Designing a small binder for a DUF3168 domain-containing protein

How does a helical protein grip a surface where many residues have little or no side chain? This site on a DUF3168 domain-containing protein poses that problem. Its strands and loops mix glycines and alanines, which mostly offer backbone, with methionines, a tryptophan, a leucine and a few polar residues. Every structure here is computed, and every binding outcome is judged from those models rather than measured.

The target, possibly one domain of the full protein: MTKDKALHAWFSQFLPSYPTSNVPDDAVFPWLTYELITGSWESGEIPLTVNLWYYTESEAMPNAKAQEISDAIGMGGCMVAYDGGAMWIKRGSPWCQNIADESDKNIKRRYLNITVEYLSQN

The starting binder, a 70-residue minibinder: REDFRRYLEELADEFLAELEELDPDVADEARPNIEALLDFFDANGPDPERFLRFFQKILRRFLEFARENQ

Predicted starting complex, target first:
């Protein structure tokens, strides 16, 4: 399993997950988007742009999912294996930001601050 | 490699003992992560020096959490 597939699989345990540029036209709320910031793949910690997208009147539902993901990462981070290495997934700071949609109050967006660090086999 | 693997276990044991004294809840969370890292090392044979640096970063992060919660 490649790095990209392992990361996708890890996020997919929480919600249907897509790269930010590739959300299907027929995607159904709620879903998760993620994007790796491009650069040296092996140069240390790589921040992710991670968002939860809900269509609901409830603030509690997206907050609960953010907490579920926080708990799965844990305070020191968690390890995910892939072919040729491992990735260390960590919570960043601030953990979660509520981003309001100006056009539709039922669109609930949560920006999660997550970083990854890779260990490649040699 | 067997000597290095023993060194990793000794390092982990000393580290977990320190965490346990600082904050047992942090130690309880760190233990499965450390076990998973050692299992990864055994199964995949990564470069020892790179693995050690990575391992120590993870240990340090748990120590930082334990110390910040004091």
């Amino acid at each position: 399993m490649t790095k990209d597939k392992a990361l996708h699989a890890w996020f997919s345990q929480f919600l249907p997950s897509y790269p930010t540029s590739n959300v299907p036209d027929d995607a159904v709320f709620p879903w998760l988007t993620y994007e790796l910031i491009t650069g040296s793949w092996e140069s240390g910690e790589i921040p992710l742009t991670v968002n939860l997208w809900y269509y609901t009147e409830s603030e509690a539902m997206p907050n609960a999912k953010a907490q579920e993901i926080s708990d799965a990462i844990g305070m020191g981070g968690c390890m995910v294996a892939y072919d040729g290495g491992a990735m260390w997934i960590k919570r960043g700071s601030p953990w979660c930001q509520n981003i309001a949609d100006e056009s539709d109050k039922n669109i609930k967006r949560r920006y999660l601050n997550i970083t990854v660090e890779y260990l490649s086999q040699n | 490699r067997e000597d290095f693997r023993r060194y990793l276990e000794e390092l982990a044991d000393e580290f977990l003992a320190e965490l346990e004294e600082l904050d047992p809840d942090v130690a309880d969370e760190a233990r499965p992560n450390i076990e998973a890292l050692l299992d990864f090392f055994d199964a995949n044979g990564p470069d020892p020096e790179r693995f050690l640096r990575f391992f120590q970063k993870i240990l340090r992060r748990f120590l930082e959490f334990a110390r910040e919660n004091q």

The binder meets the target with its second and third helices and the loop between them. Each mutant is built on, and compared with, the best design so far, called the reference. At first, that is the starting binder.

1. What is the expected binding outcome of F15->Y? Probably no change. Binder position 15 lies in the first helix, and neither the phenylalanine nor the tyrosine makes steady contact with the target, so the added hydroxyl has no evident partner there. Elsewhere, the binder's D47 loses contact with the target's N122, at no apparent cost. The reference stays as it is.

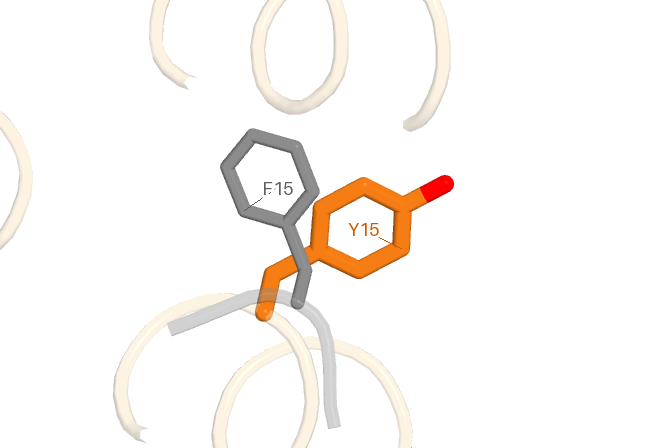
F15->Y, with the old side chain in gray and the new one in orange; target residues, blue in these close-ups, are too distant to appear here. Only one of the repeated predictions is pictured each time, with dashes for its possible hydrogen bonds; the text goes by what most predictions agree on, which may be fewer bonds.

2. Is the F62->H mutant a weaker or stronger partner for the target? Neither, according to the prediction. In the third helix, F62 rests against the target's G76, where the lack of a side chain lets a ring approach the backbone. Histidine is smaller and more polar, and the model cannot place it with confidence, so its contacts remain unknown. The mutation is not carried forward.

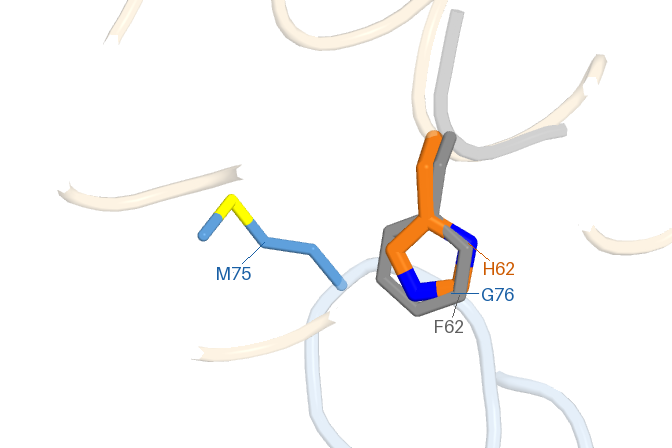
F62->H beside the target's M75 and G76.

3. Does the mutant with E49->G and I58->V bind better than the reference? No, the two are predicted to be on par. Both positions are in the third helix. Position 49 has no steady target contact before or after, while V58 lies against the target's W88 just as the larger isoleucine does. The binder's R61 also gains a hydrogen bond to the backbone of the target's G76. Valine seems sufficient to reach the tryptophan, but neither mutation is adopted here.

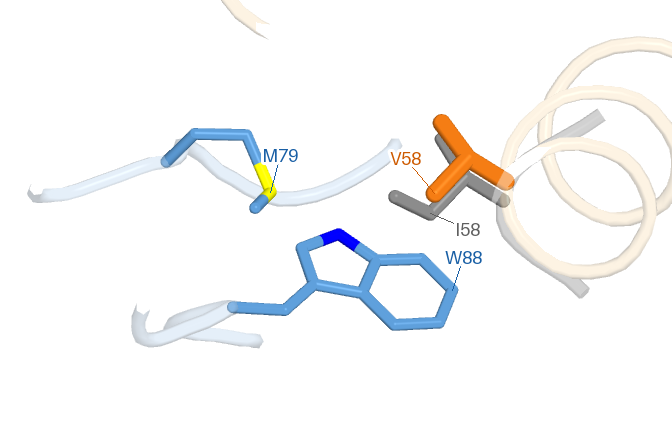
I58->V with the target's M79 and W88.

4. Would A36->V with F65->V be a step backward for this binder? No, it is a predicted step forward. In the second helix, A36 has no steady contact, whereas V36 reaches the target's M79, a flexible, nonpolar partner for a small branched side chain. In the third helix, V65 keeps the phenylalanine's contact with the target's M75 but gives up G76.

The binder's N33 now settles against the target's C78 and M79 and hydrogen-bonds to the M79 backbone. Its R61 no longer sits near the target's K90, which may relieve repulsion between positive charges, and its D47 leaves N122. The gain plausibly reflects a closer fit around M79, although neither mutation can be credited alone. This mutant becomes the reference.

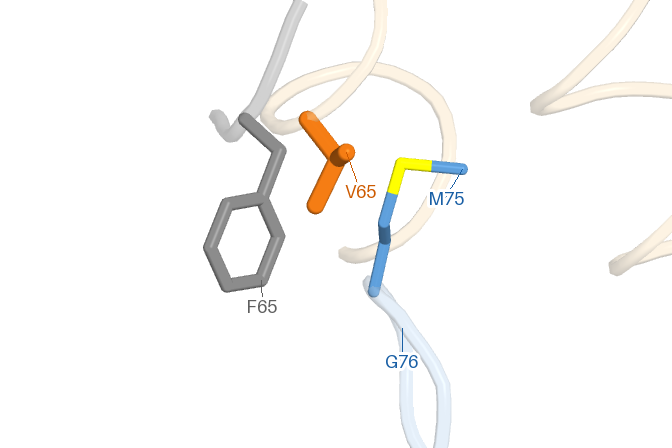
F65->V near the target's M75 and G76.

5. For binding, is F54->M one to keep or toss? Toss it, since predicted binding worsens. From the third helix, F54 touches the target's M79, W88, E117, Y118 and L119. Methionine retains W88, E117 and L119 but loses M79 and Y118, and the binder's N44 stops resting against the target's Q121. Both side chains are hydrophobic, so shape is the likely difference: a broad, rigid ring can span neighboring strands in a way that a slender chain cannot.

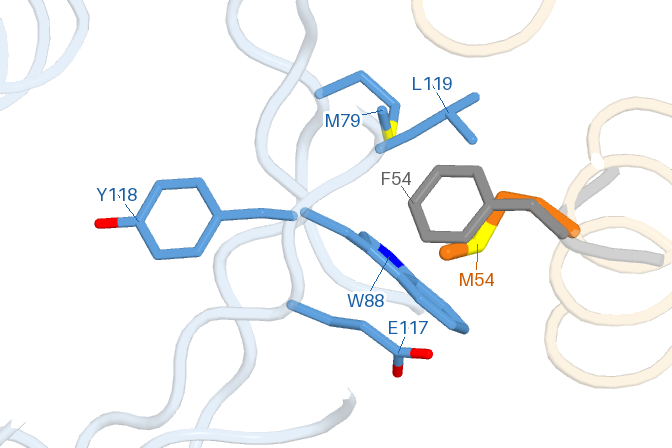
F54->M among the target's M79, W88, E117, Y118 and L119.

6. Do N33->I and V36->I together compromise binding? Yes, the prediction is that they do. In the reference, N33 of the second helix hydrogen-bonds to the backbone of the target's G77 and M79 while lying against C78 and M79. Isoleucine has no polar group on its side chain and keeps only the nonpolar contact with M79. I36 touches M79 as the valine does, and the binder's E29 loses the target's G74. The missing hydrogen bonds are a likely cause, though extra bulk at position 36 could contribute. Both mutations are dropped.

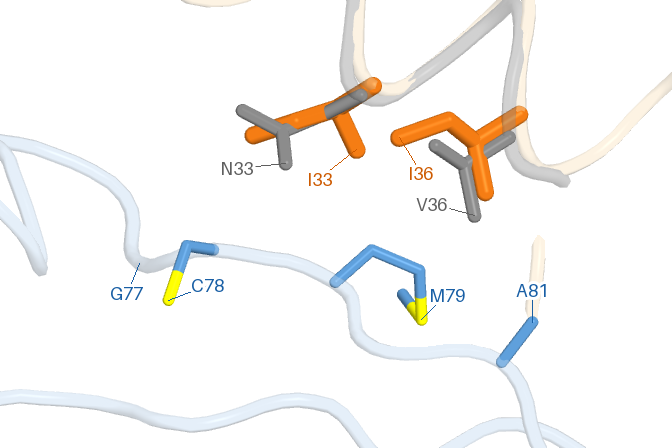
N33->I and V36->I with the target's G77, C78, M79 and A81.

7. What should we expect of D25->R? Probably improved binding. Position 25, in the second helix, only grazes the target's M75, whether it holds aspartate or arginine. The mutation reverses a charge at the rim of the interface, but no new salt bridge or hydrogen bond to the target appears, and the contacts do not explain the gain. The mutant becomes the reference, so R25 joins V36 and V65.

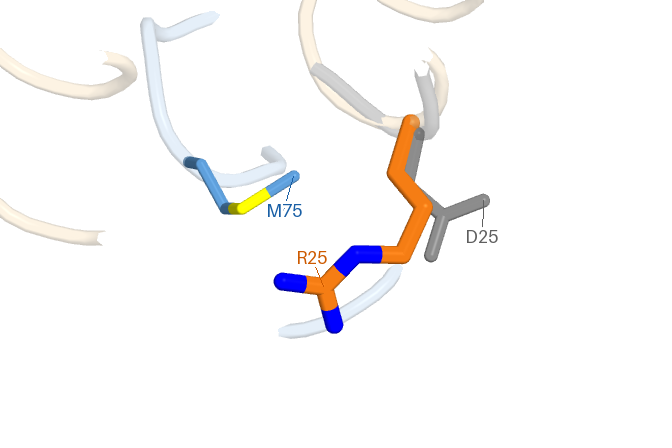
D25->R near the target's M75.

8. Do L37->F and R50->W make a weaker or stronger partner? A much weaker one, the models suggest. In the second helix, F37 keeps the leucine's contact with the target's M79 and adds L119. In the third, R50 lies against L119 and hydrogen-bonds to the target's S120, including its backbone, whereas W50 touches both residues without those bonds.

Other contacts disappear too: binder E29's hydrogen bond to the G76 backbone, binder F51's contact with L119, and binder K57's packing against E117. Two large rings may crowd the area around L119 and shift the helices, but their effects cannot be separated. The reference stands.

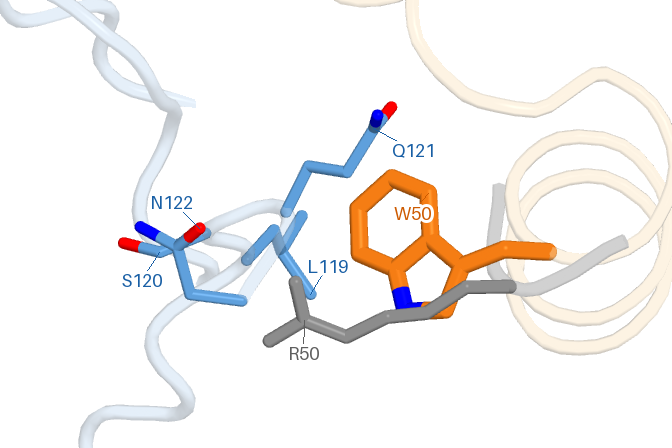
R50->W with the target's L119, S120, Q121 and N122.

9. Is the F62->Y mutant a better binder than the reference? No, they come out level in the prediction. Tyrosine keeps the ring against the target's G76 and adds a hydrogen bond to the backbone of G77. Meanwhile, the binder's P46 gains contact with the target's L119, and its R50 loses a hydrogen bond to S120. A new hydrogen bond need not pay off, since the groups involved must give up bonds to water. With histidine also neutral, position 62 appears tolerant of different rings. F62 stays.

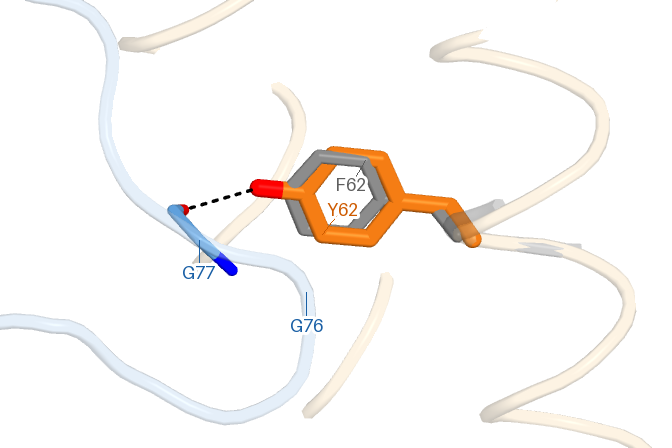
F62->Y beside the target's G76 and G77.

10. Would E29->L with F40->S set this binder back? Yes, modelled binding worsens. Both positions lie in the second helix. E29 rests on the target's G74 and M75 and hydrogen-bonds to the backbone of M75 and G76, while leucine merely touches M75. F40 covers the target's G84, G85, L119 and Q121, while serine only brushes A81, G85 and A86.

The binder's V36 gains contact with V80 and A81, and its P46 with L119, but its V26 leaves M75 and its R50 loses a hydrogen bond to S120. Either the lost polar anchor or the lost aromatic cover could account for the decline, and neither mutation is kept.

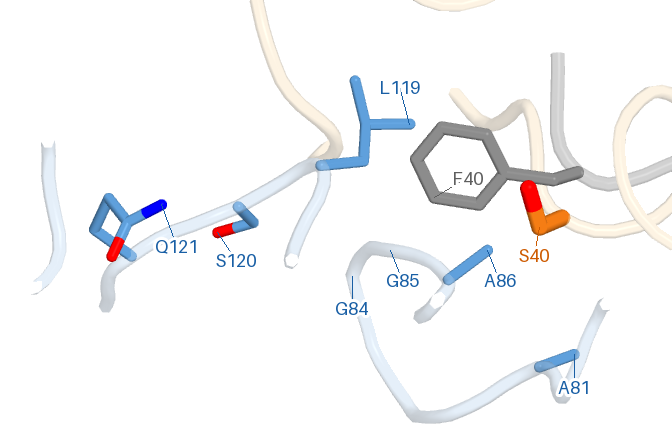
F40->S with the target's A81, G84, G85, A86, L119, S120 and Q121.

11. Should we keep or toss L37->Y with P46->E? Toss them, as predicted binding falls sharply. Y37 touches the target's L119 and abandons the leucine's partner, M79. In the binder's loop, P46 rests on the target's Q121, but glutamate finds no steady contact. Binder E29 and R50 lose hydrogen bonds to the G76 backbone and to S120, and binder K57 no longer packs against E117.

This echoes the mutant carrying F37, which hints that a ring fits poorly here. Each ring comes with a second mutation, however, and removing a rigid proline may itself unsettle the loop.

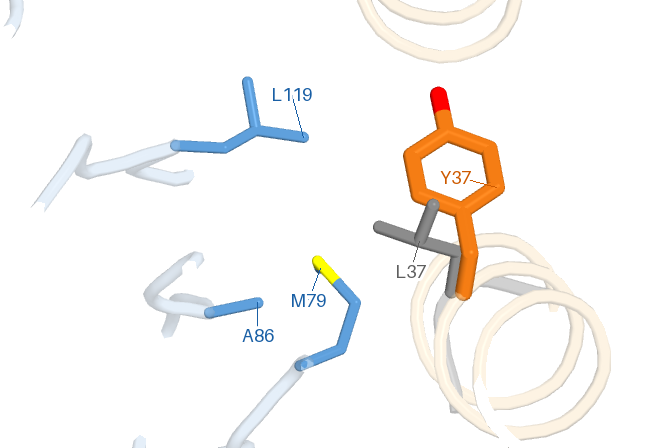
L37->Y with the target's M79, A86 and L119.

12. Is binding compromised by N44->D with I58->V? No, it is predicted to be much stronger. In the loop, D44 keeps the asparagine's backbone hydrogen bond to the target's Q121. In the third helix, V58 touches the target's M79 and W88, as I58 does in the reference. The contacts therefore leave this large gain unexplained.

Because I58->V was part of a neutral mutant earlier, it is tempting to credit the aspartate, whose charge might steady the loop. That comparison involved a different reference and a different companion mutation, so the credit stays with the pair. Both enter the new reference.

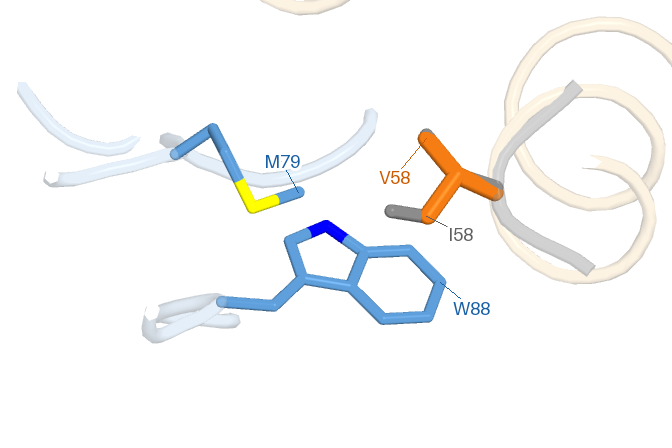
I58->V against the target's M79 and W88.

13. What is the likely effect of N33->F on binding? A large predicted loss. Phenylalanine touches the target's G77, C78, M79 and W88, a wider patch than the asparagine covers, but it cannot form the hydrogen bonds to the G77 and M79 backbone. The binder's V58 loses M79 and its F40 loses G84, while its R61 returns to the target's K90 and hydrogen-bonds to the R91 backbone.

This mutation comes alone, so it strengthens the lesson suggested by isoleucine: covering backbone groups with a nonpolar side chain probably leaves them without partners, and wider contact does not compensate. N33 stays.

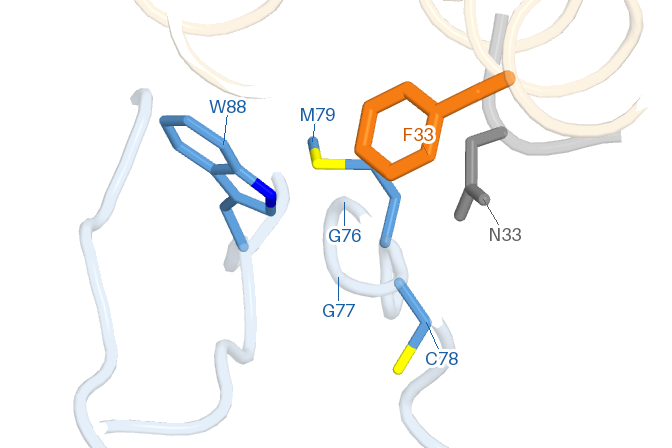
N33->F with the target's G76, G77, C78, M79 and W88.

14. Is the mutant with E29->T and P46->Q a weaker or stronger partner? Far weaker, it appears from the models. Threonine is polar but short, and it just skims the target's M75, losing the glutamate's contact with G74 and its hydrogen bond to the M75 backbone. Q46 only skims the target's L119, whereas proline sits against both L119 and Q121. The binder's F62 gains M75, but its F40 loses Q121. The grip seems to loosen at both ends of the site, though the blame cannot be divided. The reference is unchanged.

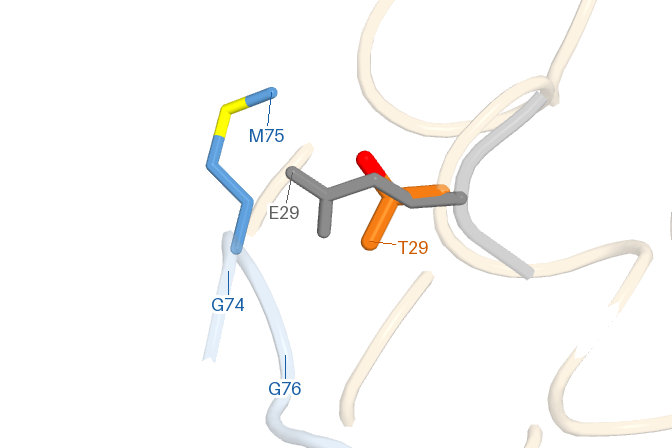
E29->T near the target's G74, M75 and G76.

15. Do A27->G and R61->T give a better binder than the reference? No, predicted binding is about equal. Position 27, in the second helix, makes no steady target contact with either residue. In the third helix, T61 keeps the arginine's contact with the target's W88 but no longer reaches G76. The binder's E29 loses G74 and its F40 loses A86. Arginine's length and charge thus seem dispensable here, but with no gain, neither mutation is carried forward.

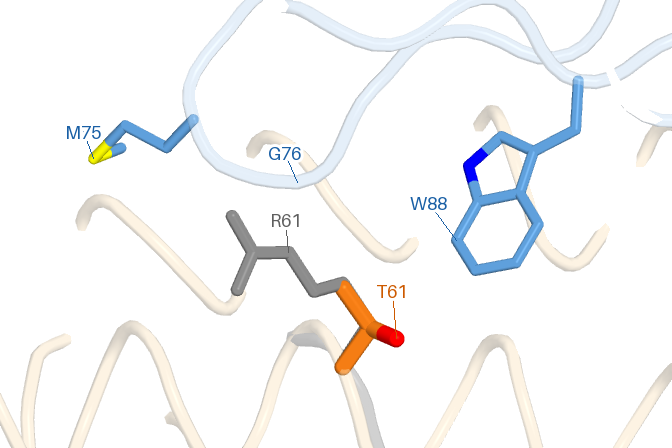
R61->T with the target's M75, G76 and W88.

16. Would E29->Y with V58->M be a step backward? Yes, binding is expected to weaken. Y29 preserves the contacts with the target's G74 and M75 but not the hydrogen bond to the M75 backbone. M58 touches the target's M79 and W88, as valine does. Binder K57 gains a hydrogen bond to the backbone of the target's S43 and binder F62 gains M75, while binder F40 loses A86 and binder R61 loses G76. As with leucine and threonine at position 29, the lost backbone bond is a plausible cause, but the longer side chain at 58 may also matter. Both mutations are set aside.

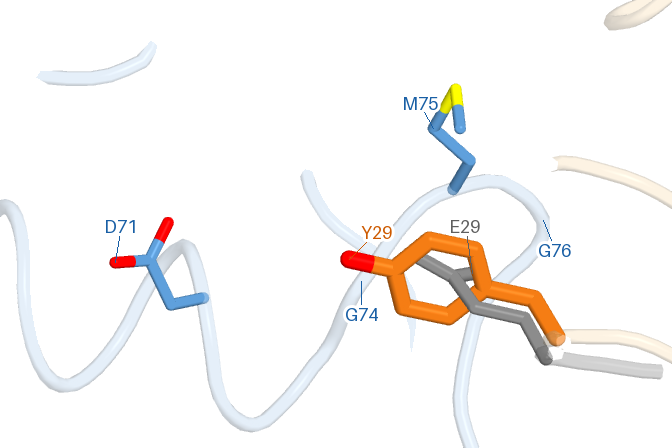
E29->Y with the target's D71, G74, M75 and G76.

The best design overall is the reference established by mutant 12, which carries D25->R, A36->V, N44->D, I58->V and F65->V. It is predicted to bind far better than the starting binder, and its interface is modelled with confidence.

Its sequence: REDFRRYLEELADEFLAELEELDPRVADEARPNIEVLLDFFDADGPDPERFLRFFQKVLRRFLEVARENQ

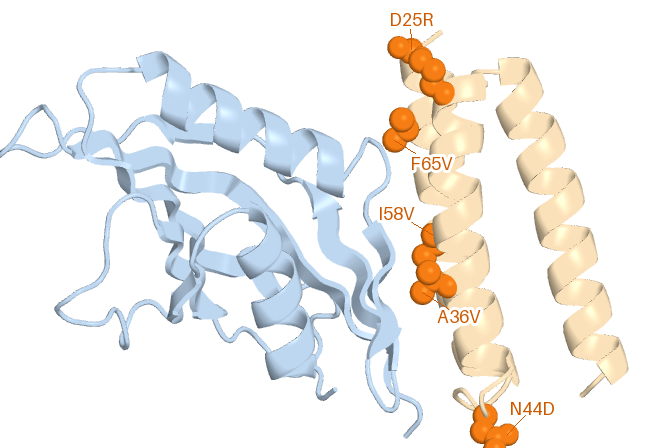
The whole final complex, with the target in pale blue, the binder in pale orange and the side chains that differ from the start as orange spheres.

So what does this target want from a binder? The predictions favor polar partners for its exposed backbone. The clearest is asparagine at binder position 33, which bonds to the target's G77 and M79. Glutamate at 29, bonded to M75, and arginine at 50, bonded to S120, also look worth keeping, although they are only ever replaced alongside another mutation.

Over the strands, the predictions favor nonpolar side chains of the right shape. Phenylalanine at binder position 54 spans the target's M79, W88, E117 and L119, with binder K57 forming a salt bridge to E117 nearby. Compact V36, L37 and V58 gather around the target's M79. With less direct evidence, F40 suits the flat stretch from target G84 to A86, and P46 suits L119 and Q121. R25, D44 and V65 belong to improved mutants, though their individual roles remain uncertain, while positions 15, 27, 49, 61 and 62 tolerate the changes tried.

The predictions argue against a nonpolar residue at binder position 33 or methionine at 54 and, more tentatively, against rings at 37 or 50, serine at 40, and replacing E29 or P46. On this surface, the models favor keeping backbone hydrogen bonds and a close fit over simply adding hydrophobic bulk.